Target: HicB-like antitoxin of toxin-antitoxin system domain-containing protein, from Alphaproteobacteria.

Target sequence: MKPYIVIVHKDEHSAYGMSFPDAPGCFSAADEIDDIFAMAAEALEGWTEAMIEFGDPLPTTRDLSDIKADPKWADSFEDAELVIALPAPRPELIQQAA

Starting binder sequence: SKKARKWEKKLAKAIMEDFEEMVERLKRLNPEDAEEIEEVVEELEEEIEEIIEEKVESLEEKKYISGVLYEAIKVVLKELRERGIEVKLRPQ

Predicted starting complex, target first:
Amino acid sequence: MKPYIVIVHKDEHSAYGMSFPDAPGCFSAADEIDDIFAMAAEALEGWTEAMIEFGDPLPTTRDLSDIKADPKWADSFEDAELVIALPAPRPELIQQAA
Amino acid sequence: SKKARKWEKKLAKAIMEDFEEMVERLKRLNPEDAEEIEEVVEELEEEIEEIIEEKVESLEEKKYISGVLYEAIKVVLKELRERGIEVKLRPQ
């Protein structure tokens, strides 16, 4: 499964905001740049758990070029501070956390 | 700040669009009930928008949003059930 693309934005006086084009309804924020990856991973894990609980199949992840061509997301890349690729969570590893 | 609220509005709009896509999928899975589903979503639009906006406004404290579409669709499912309509959430 291809990684999830994460679009990271920052206004001058705000936290880093994160959106996940291939994970509908998943969003995150980080106060510091050092926290971006950890907060994005936690959000994606929570989203994956919610999708499994709801019983929806996980959507297929897309290539970056296809997401950039999507009119829903194209403008988000123009204003992005960062774009990162995040590995898909593995459900068995989520269950190992006691 | 006004700039923080600007991206919050973009975020709420994106979540609403994702919710609309989820509703379209629900209608495809339940073609005999598609008109009632659409009617209920239209009737509940303001309540759904409030749910989404409250989640976005809470982002500063919670640091992420991960289940908002599930919370929103549950409101629609509850109303449909009160009307005696049970819908499929995934293919059989």

Both the structures and the effects of the mutations described here are computed from predicted interfaces, not measured by experiment.

The first mutant carries two neighboring mutations in the binder's third helix: leucine 69 to phenylalanine and tyrosine 70 to glutamate. The starting design is the reference, and its predicted placement on the target is too uncertain to say what either residue touches. The pair is disfavored by the calculation, and the reference stays as it is. The mutant's placement is just as uncertain, so no contact explains the result. One possible reason is that glutamate puts a negative charge where an aromatic side chain stood, but the two mutations cannot be separated.

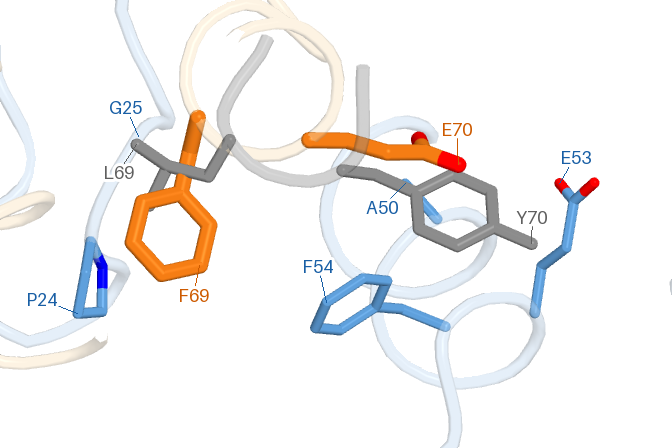
Leucine 69 to phenylalanine and tyrosine 70 to glutamate, with the target's Pro24, Gly25, Ala50, Glu53 and Phe54; the old side chains are gray, the new ones orange and the target residues blue. In every panel, a dashed line is a polar contact in that particular model; the text goes by what most predictions agree on, which may be fewer bonds.

The next mutant changes one residue in the loop at the binder's start, lysine 2 to proline. What Lys2 touches in the reference is again unknown. The mutation is predicted to stabilize the complex, and it is carried forward as the new reference. The binder now settles into a well-defined predicted position, yet Pro2 itself holds no target residue steadily. The contacts therefore do not explain the gain.

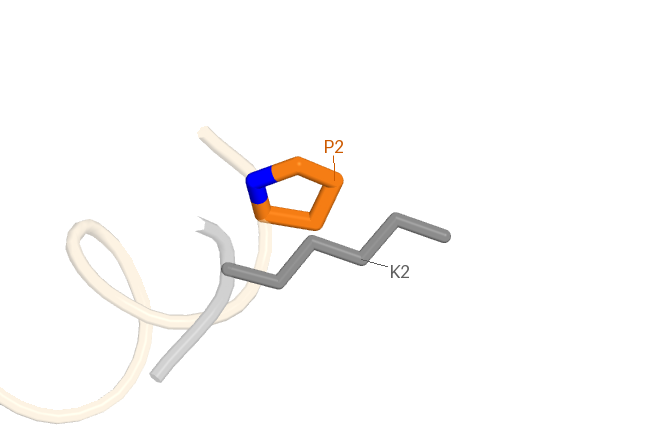
Lysine 2 to proline, with the old binder laid onto the new pose; no target residue lies close enough to be drawn.

With a defined interface to work from, the third mutant returns to helix 3: leucine 69 to threonine and tyrosine 70 to proline. In the reference, Leu69 lies against the target's Pro24 and Gly25. Tyr70 covers Ala50, Met51, Phe54 and Asp56, and also hydrogen-bonds to Asp56. Together the mutations are computed to be strongly unfavorable, and the reference is kept. The predicted placement dissolves, leaving no contacts to compare. A likely reason is that proline fits poorly inside a helix and also lacks tyrosine's aromatic ring, though the threonine may contribute.

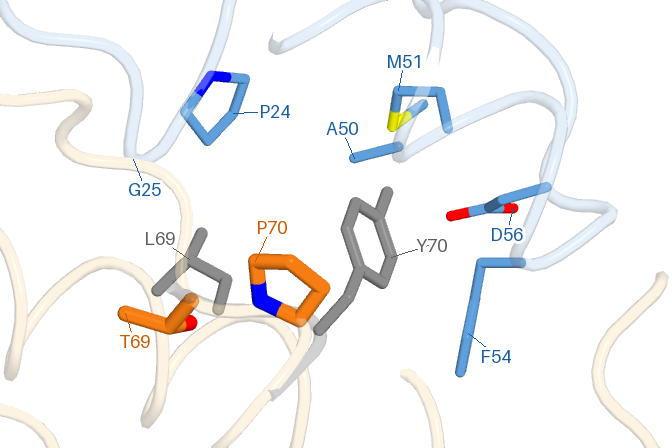
Leucine 69 to threonine and tyrosine 70 to proline, laid onto the earlier design's pose, with the target's Pro24, Gly25, Ala50, Met51, Phe54 and Asp56.

In helix 1, tryptophan 7 to phenylalanine is tried alone. Trp7 has no lasting contact with the target in the reference. The mutation is predicted to be helpful and becomes part of the reference. Phe7 now rests against the target's Phe27, while Leu69 gives up its contact with Gly25. The smaller aromatic ring probably fits beside Phe27 more easily than the bulky indole did.

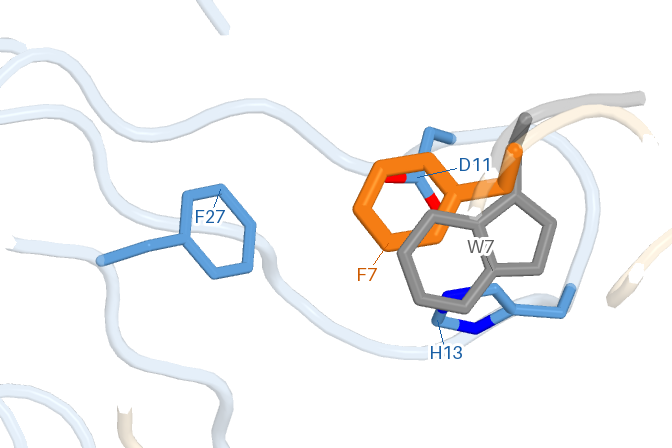
Tryptophan 7 to phenylalanine, with the target's Asp11, His13 and Phe27.

A broader mutant combines methionine 22 to glycine in helix 1, leucine 59 to proline in helix 2, and leucine 69 to isoleucine and tyrosine 70 to phenylalanine in helix 3. Met22 only grazes the target's Asp56, Leu59 sits on Phe27, and Leu69 sits on Pro24. Tyr70 spans Trp47, Ala50, Met51, Phe54 and Asp56 and keeps its hydrogen bond to Asp56. The combination is predicted to destabilize the complex severely, so the reference does not change. No reliable placement remains. Glycine and proline both tend to weaken helices, which may be part of the cause, but four simultaneous mutations leave the blame unassigned.

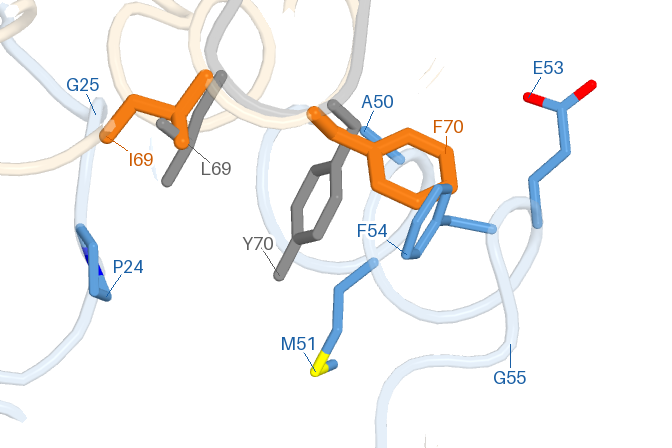
Leucine 69 to isoleucine and tyrosine 70 to phenylalanine, laid onto the earlier design's pose, with the target's Pro24, Gly25, Ala50, Met51, Glu53, Phe54 and Gly55.

Two modest changes follow: serine 66 to alanine, in the loop before helix 3, and leucine 77 to isoleucine, within that helix. Ser66 touches the target's Gly46 and Trp47, and Leu77 touches Phe54. The calculation favors this mutant, and both mutations enter the reference. Ala66 and Ile77 keep exactly the same neighbors, and Leu69 regains Gly25. Losing a polar hydroxyl beside Trp47 may help a little, but the contacts hardly account for the improvement.

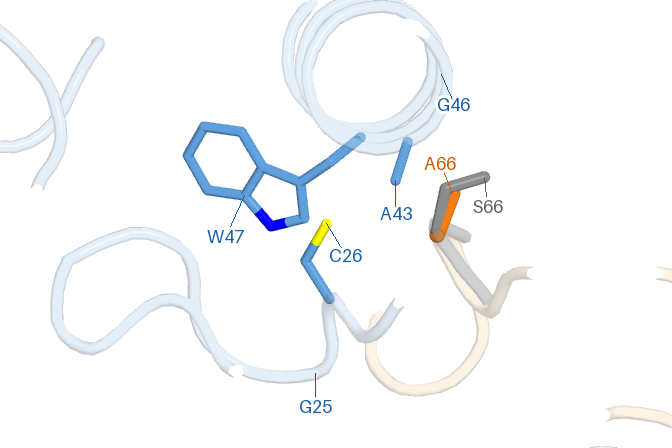
Serine 66 to alanine, with the target's Gly25, Cys26, Ala43, Gly46 and Trp47.

The next pair lies in two loops: aspartate 33 to tyrosine, and leucine 89 to proline near the binder's end. Asp33 has no steady partner on the target, whereas Leu89 lies on Phe54. This mutant is computed to be favorable and becomes the reference. Tyr33 still finds no partner, and Pro89 only brushes Phe54. The visible gain is next door: the side chain of Arg90 now hydrogen-bonds to the backbone of Phe54 and lies over Phe54 and Gly55. Proline's stiffness may help hold the tail where Arg90 can reach, although the pair was not tested separately.

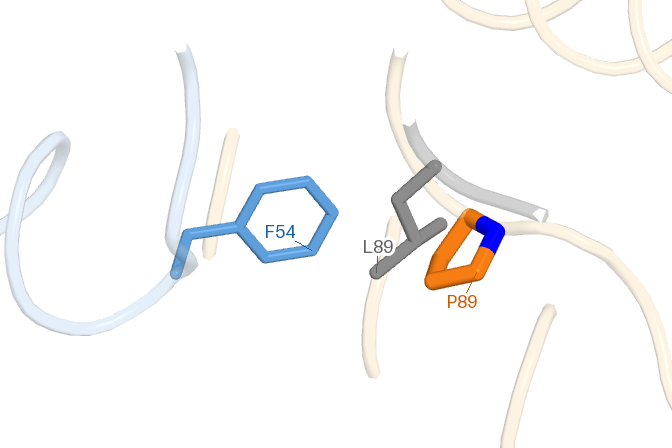
Leucine 89 to proline, with the target's Phe54.

Next come aspartate 18 to glutamate in helix 1 and valine 68 to phenylalanine in helix 3. The side chain of Asp18 hydrogen-bonds to the backbone of the target's Gly25 and forms a salt bridge with Lys72. Val68 makes only marginal contact with Gly25. The mutant is predicted to be very harmful, and the reference stands. Its placement can no longer be trusted. Glutamate keeps the charge, so the added length there and the added bulk at position 68 are the likelier suspects, with no way to choose between them.

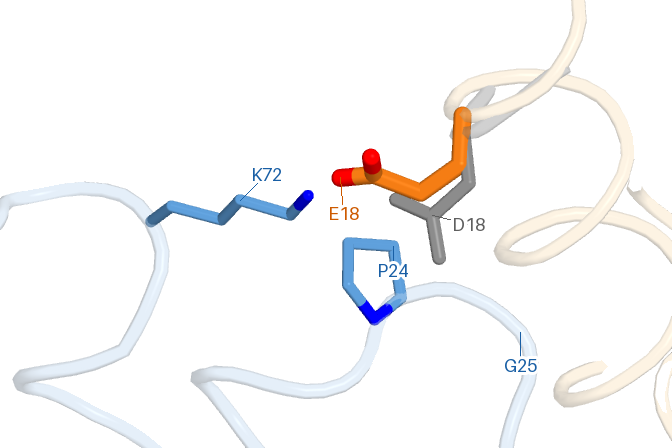
Aspartate 18 to glutamate, laid onto the earlier design's pose, with the target's Pro24, Gly25 and Lys72.

Position 89 is then changed alone, proline 89 to phenylalanine. Pro89 has only its light touch on Phe54 to lose. The mutation is strongly disfavored by the calculation, and proline is retained. Phe89 actually gains contact, covering Phe54 and Asp56, and Ile15 reaches Phe27. In exchange, Phe7 and Leu59 both leave Phe27, and Arg90 no longer lies on Phe54. The large ring seems to win its own contacts at the expense of its neighbors'.

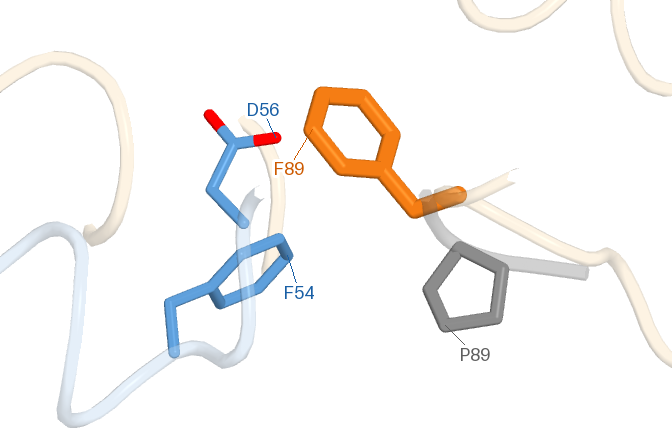
Proline 89 to phenylalanine, with the target's Phe54 and Asp56.

In helix 1, leucine 11 to phenylalanine is another single mutation. Leu11 packs against the target's Phe27. The change is computed to be unfavorable, and the reference remains. Phe11 spreads over His9, Gly17, Met18, Ser19 and Phe27, and the whole binder shifts. Arg5 reaches Asp11 and Ser14, and the backbone of Lys6 hydrogen-bonds to Asp11. Phe7 loses Phe27, however, and Arg90 loses both its hydrogen bond and its packing at Phe54. The extra bulk probably forces the shift, so the gains at one end are paid for at the other.

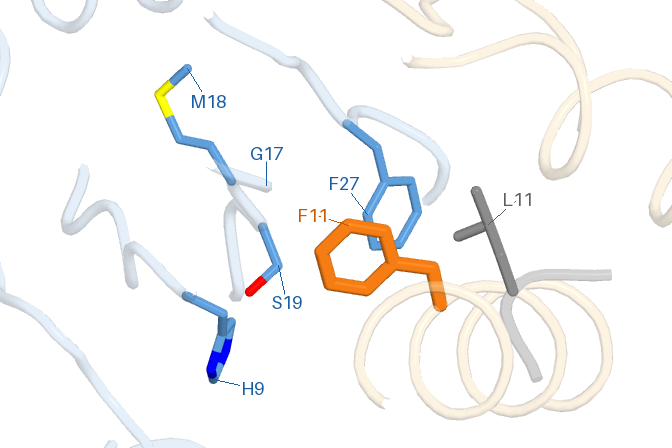
Leucine 11 to phenylalanine, with the target's His9, Gly17, Met18, Ser19 and Phe27.

Four mutations are now combined: lysine 3 to serine, tyrosine 70 to glutamine, isoleucine 77 to methionine and arginine 90 to valine. Lys3 lies along the target's Glu12. Tyr70 covers Ala50, Met51, Phe54 and Asp56 and hydrogen-bonds to Asp56. Ile77 sits on Phe54, and Arg90 grips Phe54 and Gly55 as before. The set is predicted to destabilize the complex strongly and is not carried forward. Ser3 moves to His13, Gln70 retains only Phe54, and Met77 and Val90 hold nothing steadily. Ile15 gains Phe27 and Leu59 gains Ser28, but Phe7 and Leu59 lose Phe27, and Arg25 loses a salt bridge with Asp56. Losing an aromatic ring and a positive charge together plausibly weakens this side, without showing which loss matters more.

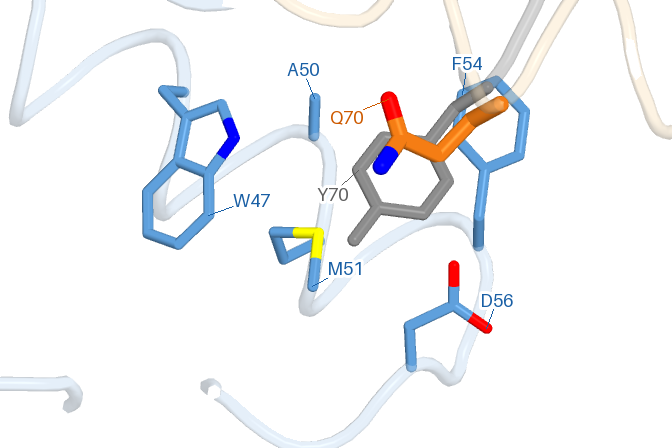
Tyrosine 70 to glutamine, with the target's Trp47, Ala50, Met51, Phe54 and Asp56.

A simpler mutant tests tyrosine 70 to serine by itself. The old contacts are those just described: Ala50, Met51, Phe54 and Asp56, with the hydrogen bond to Asp56. This single mutation is predicted to be severely harmful, and tyrosine stays in the reference. The binder loses its defined position altogether. Serine still has a hydroxyl but is far smaller and has no ring, so the lost aromatic bulk is the likely reason.

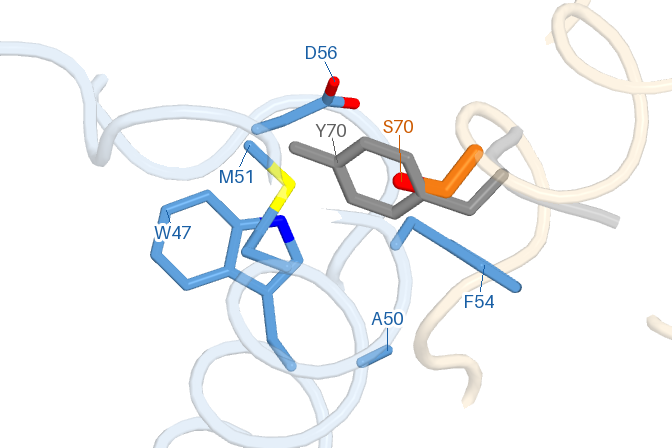
Tyrosine 70 to serine, with the target's Trp47, Ala50, Met51, Phe54 and Asp56.

The following mutant restores an earlier residue, phenylalanine 7 to tryptophan, and adds lysine 74 to histidine in helix 3. Phe7 rests on the target's Phe27, and Lys74 lies along Phe54. The pair is computed to be highly unfavorable, leaving the reference unchanged. Trp7 merely skims Asp11, and His74 finds no lasting partner. Ile15 picks up Phe27, but Leu59 leaves it, and Arg90 loses its hold on Phe54. Tryptophan's size again appears awkward near Phe27, though the histidine may share the blame.

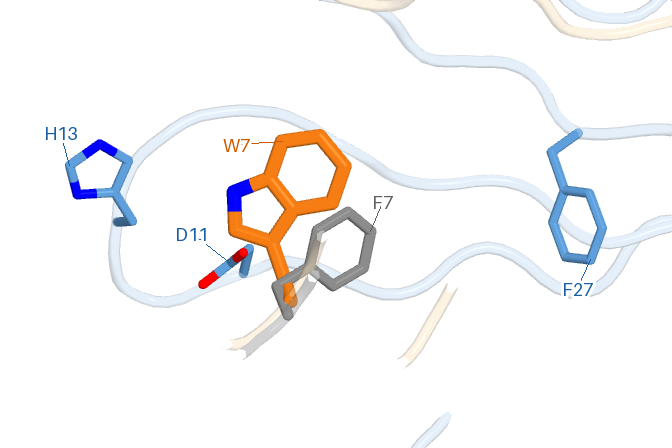
Phenylalanine 7 to tryptophan, with the target's Asp11, His13 and Phe27.

Another group of four spans the binder: lysine 3 to leucine, alanine 14 to leucine, tyrosine 64 to arginine and glutamine 92 to asparagine. Lys3 touches the target's Glu12, and Tyr64 lies on Ser28, Glu42 and Ala43. Ala14 and Gln92 have no steady contacts. The group is favored by the calculation, and all four mutations join the reference. Leu14 now packs on Phe27, Lys72 and Trp73, while Arg64 forms a salt bridge with Glu42 and stays on Ala43. Leu3 makes slight contact with Ser14 and Ala29, and Asn92 still makes none. At the binder's start, Ser1 meets Ala15, Pro2 forms a backbone-to-backbone hydrogen bond with Ala15, and Ala4 meets His9. Added greasy surface at 14 and opposite charges at 64 are plausible contributors, but no single mutation can claim the gain.

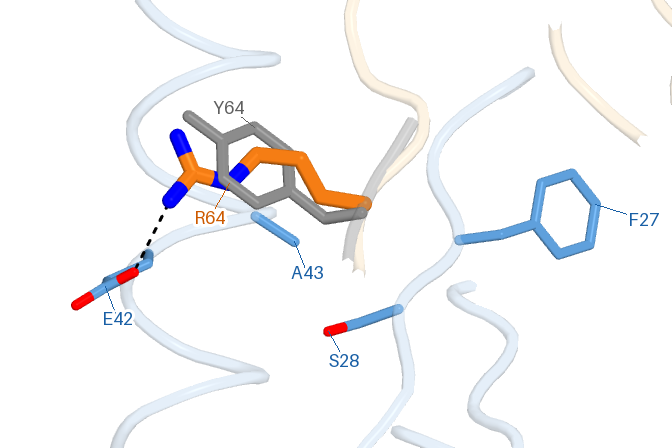
Tyrosine 64 to arginine, with the target's Phe27, Ser28, Glu42 and Ala43.

Two larger aromatic side chains come next: lysine 63 to tyrosine, in the loop before helix 3, and tyrosine 70 to tryptophan. Lys63 packs on the target's Ala29 and Met39, forms a salt bridge with Asp31, and makes backbone hydrogen bonds to Ser28 and Ala29. Tyr70 has its usual contacts, including the hydrogen bond to Asp56. The pair is predicted to be very harmful, and the reference is kept. Tyr63 preserves the backbone bonds, adds Ala30 and hydrogen-bonds to Asp31, but the salt bridge is gone. Trp70 keeps Ala50, Met51 and Phe54 but loses Asp56. Ser1 gains a hydrogen bond to Asp31 and Pro89 packs on Phe54, while Ala4 leaves His9. The lost polar links to Asp31 and Asp56 may explain the drop, in unknown shares.

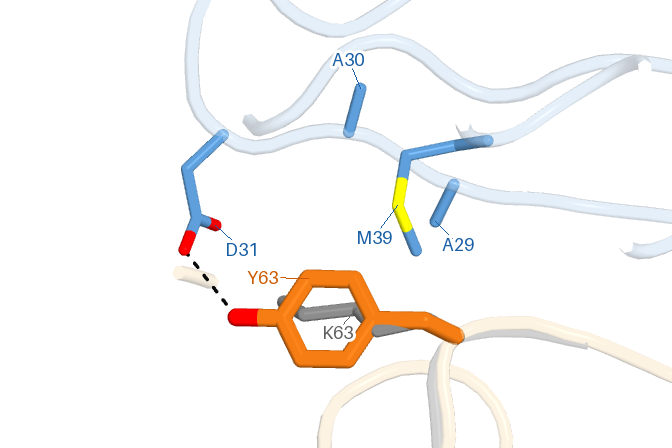
Lysine 63 to tyrosine, with the target's Ala29, Ala30, Asp31 and Met39.

Finally, glutamate 45 to serine is tried in helix 2. Glu45 has no steady contact with the target. The mutation is predicted to be harmless, with essentially no change, and the reference is retained. Ser45 touches nothing either, which fits a position away from the interface.

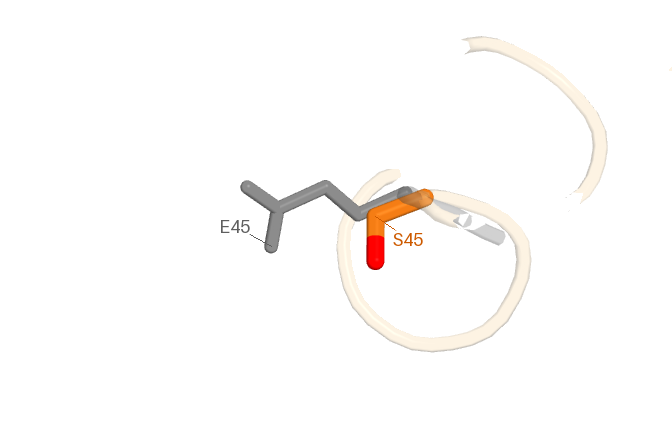
Glutamate 45 to serine; no target residue lies close enough to be drawn.

The best design overall is therefore the reference set by the mutant with Leu3, Leu14, Arg64 and Asn92, which also carries Pro2, Phe7, Tyr33, Ala66, Ile77 and Pro89. It is predicted to be far better than the starting design, with a well-defined interface.

Best binder sequence: SPLARKFEKKLAKLIMEDFEEMVERLKRLNPEYAEEIEEVVEELEEEIEEIIEEKVESLEEKKRIAGVLYEAIKVVIKELRERGIEVKPRPN

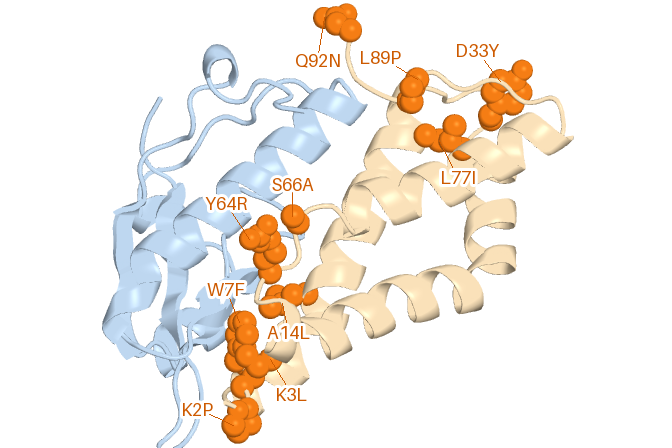
The whole complex, with the target in pale blue, the binder in pale orange and the side chains that differ from the start as orange spheres.

The predictions favor a binder that covers two aromatic centers on this target, Phe27 and Phe54, and ties down the charged residues around them. Tyrosine at 70 is the clearest requirement: it packs on Ala50, Met51 and Phe54 and hydrogen-bonds to Asp56. Serine alone there is strongly disfavored, and every other replacement tried fared badly, though in company with other mutations.

Around Phe27, the calculation prefers moderate hydrophobic side chains: phenylalanine rather than tryptophan at 7, and leucine rather than phenylalanine at 11. Leucine at 14 also fits this surface, but it arrived within a group. Near Phe54, proline at 89 is clearly preferred to phenylalanine, and it leaves room for Arg90, whose own importance is likely but not isolated.

Charge should match the target's. Asp18 faces Lys72, Lys63 faces Asp31, Arg25 faces Asp56 and Arg64 faces Glu42. Keeping these pairings is prudent, although none was tested alone. Small alanine at 66 suits Gly46 and Trp47, again with its separate effect unknown. Proline at 2 helps by itself for reasons the contacts do not reveal, while position 45 appears free to vary.

What to avoid is oversized rings at 7, 11 and 89, and small or charged replacements at 70. Proline within the helices is also a poor risk, since both mutants containing one fared badly, though never with proline as the only mutation. A new side chain's own contacts are not enough: phenylalanine at 11 or 89 gains some, yet the complex is predicted to suffer as its neighbors let go.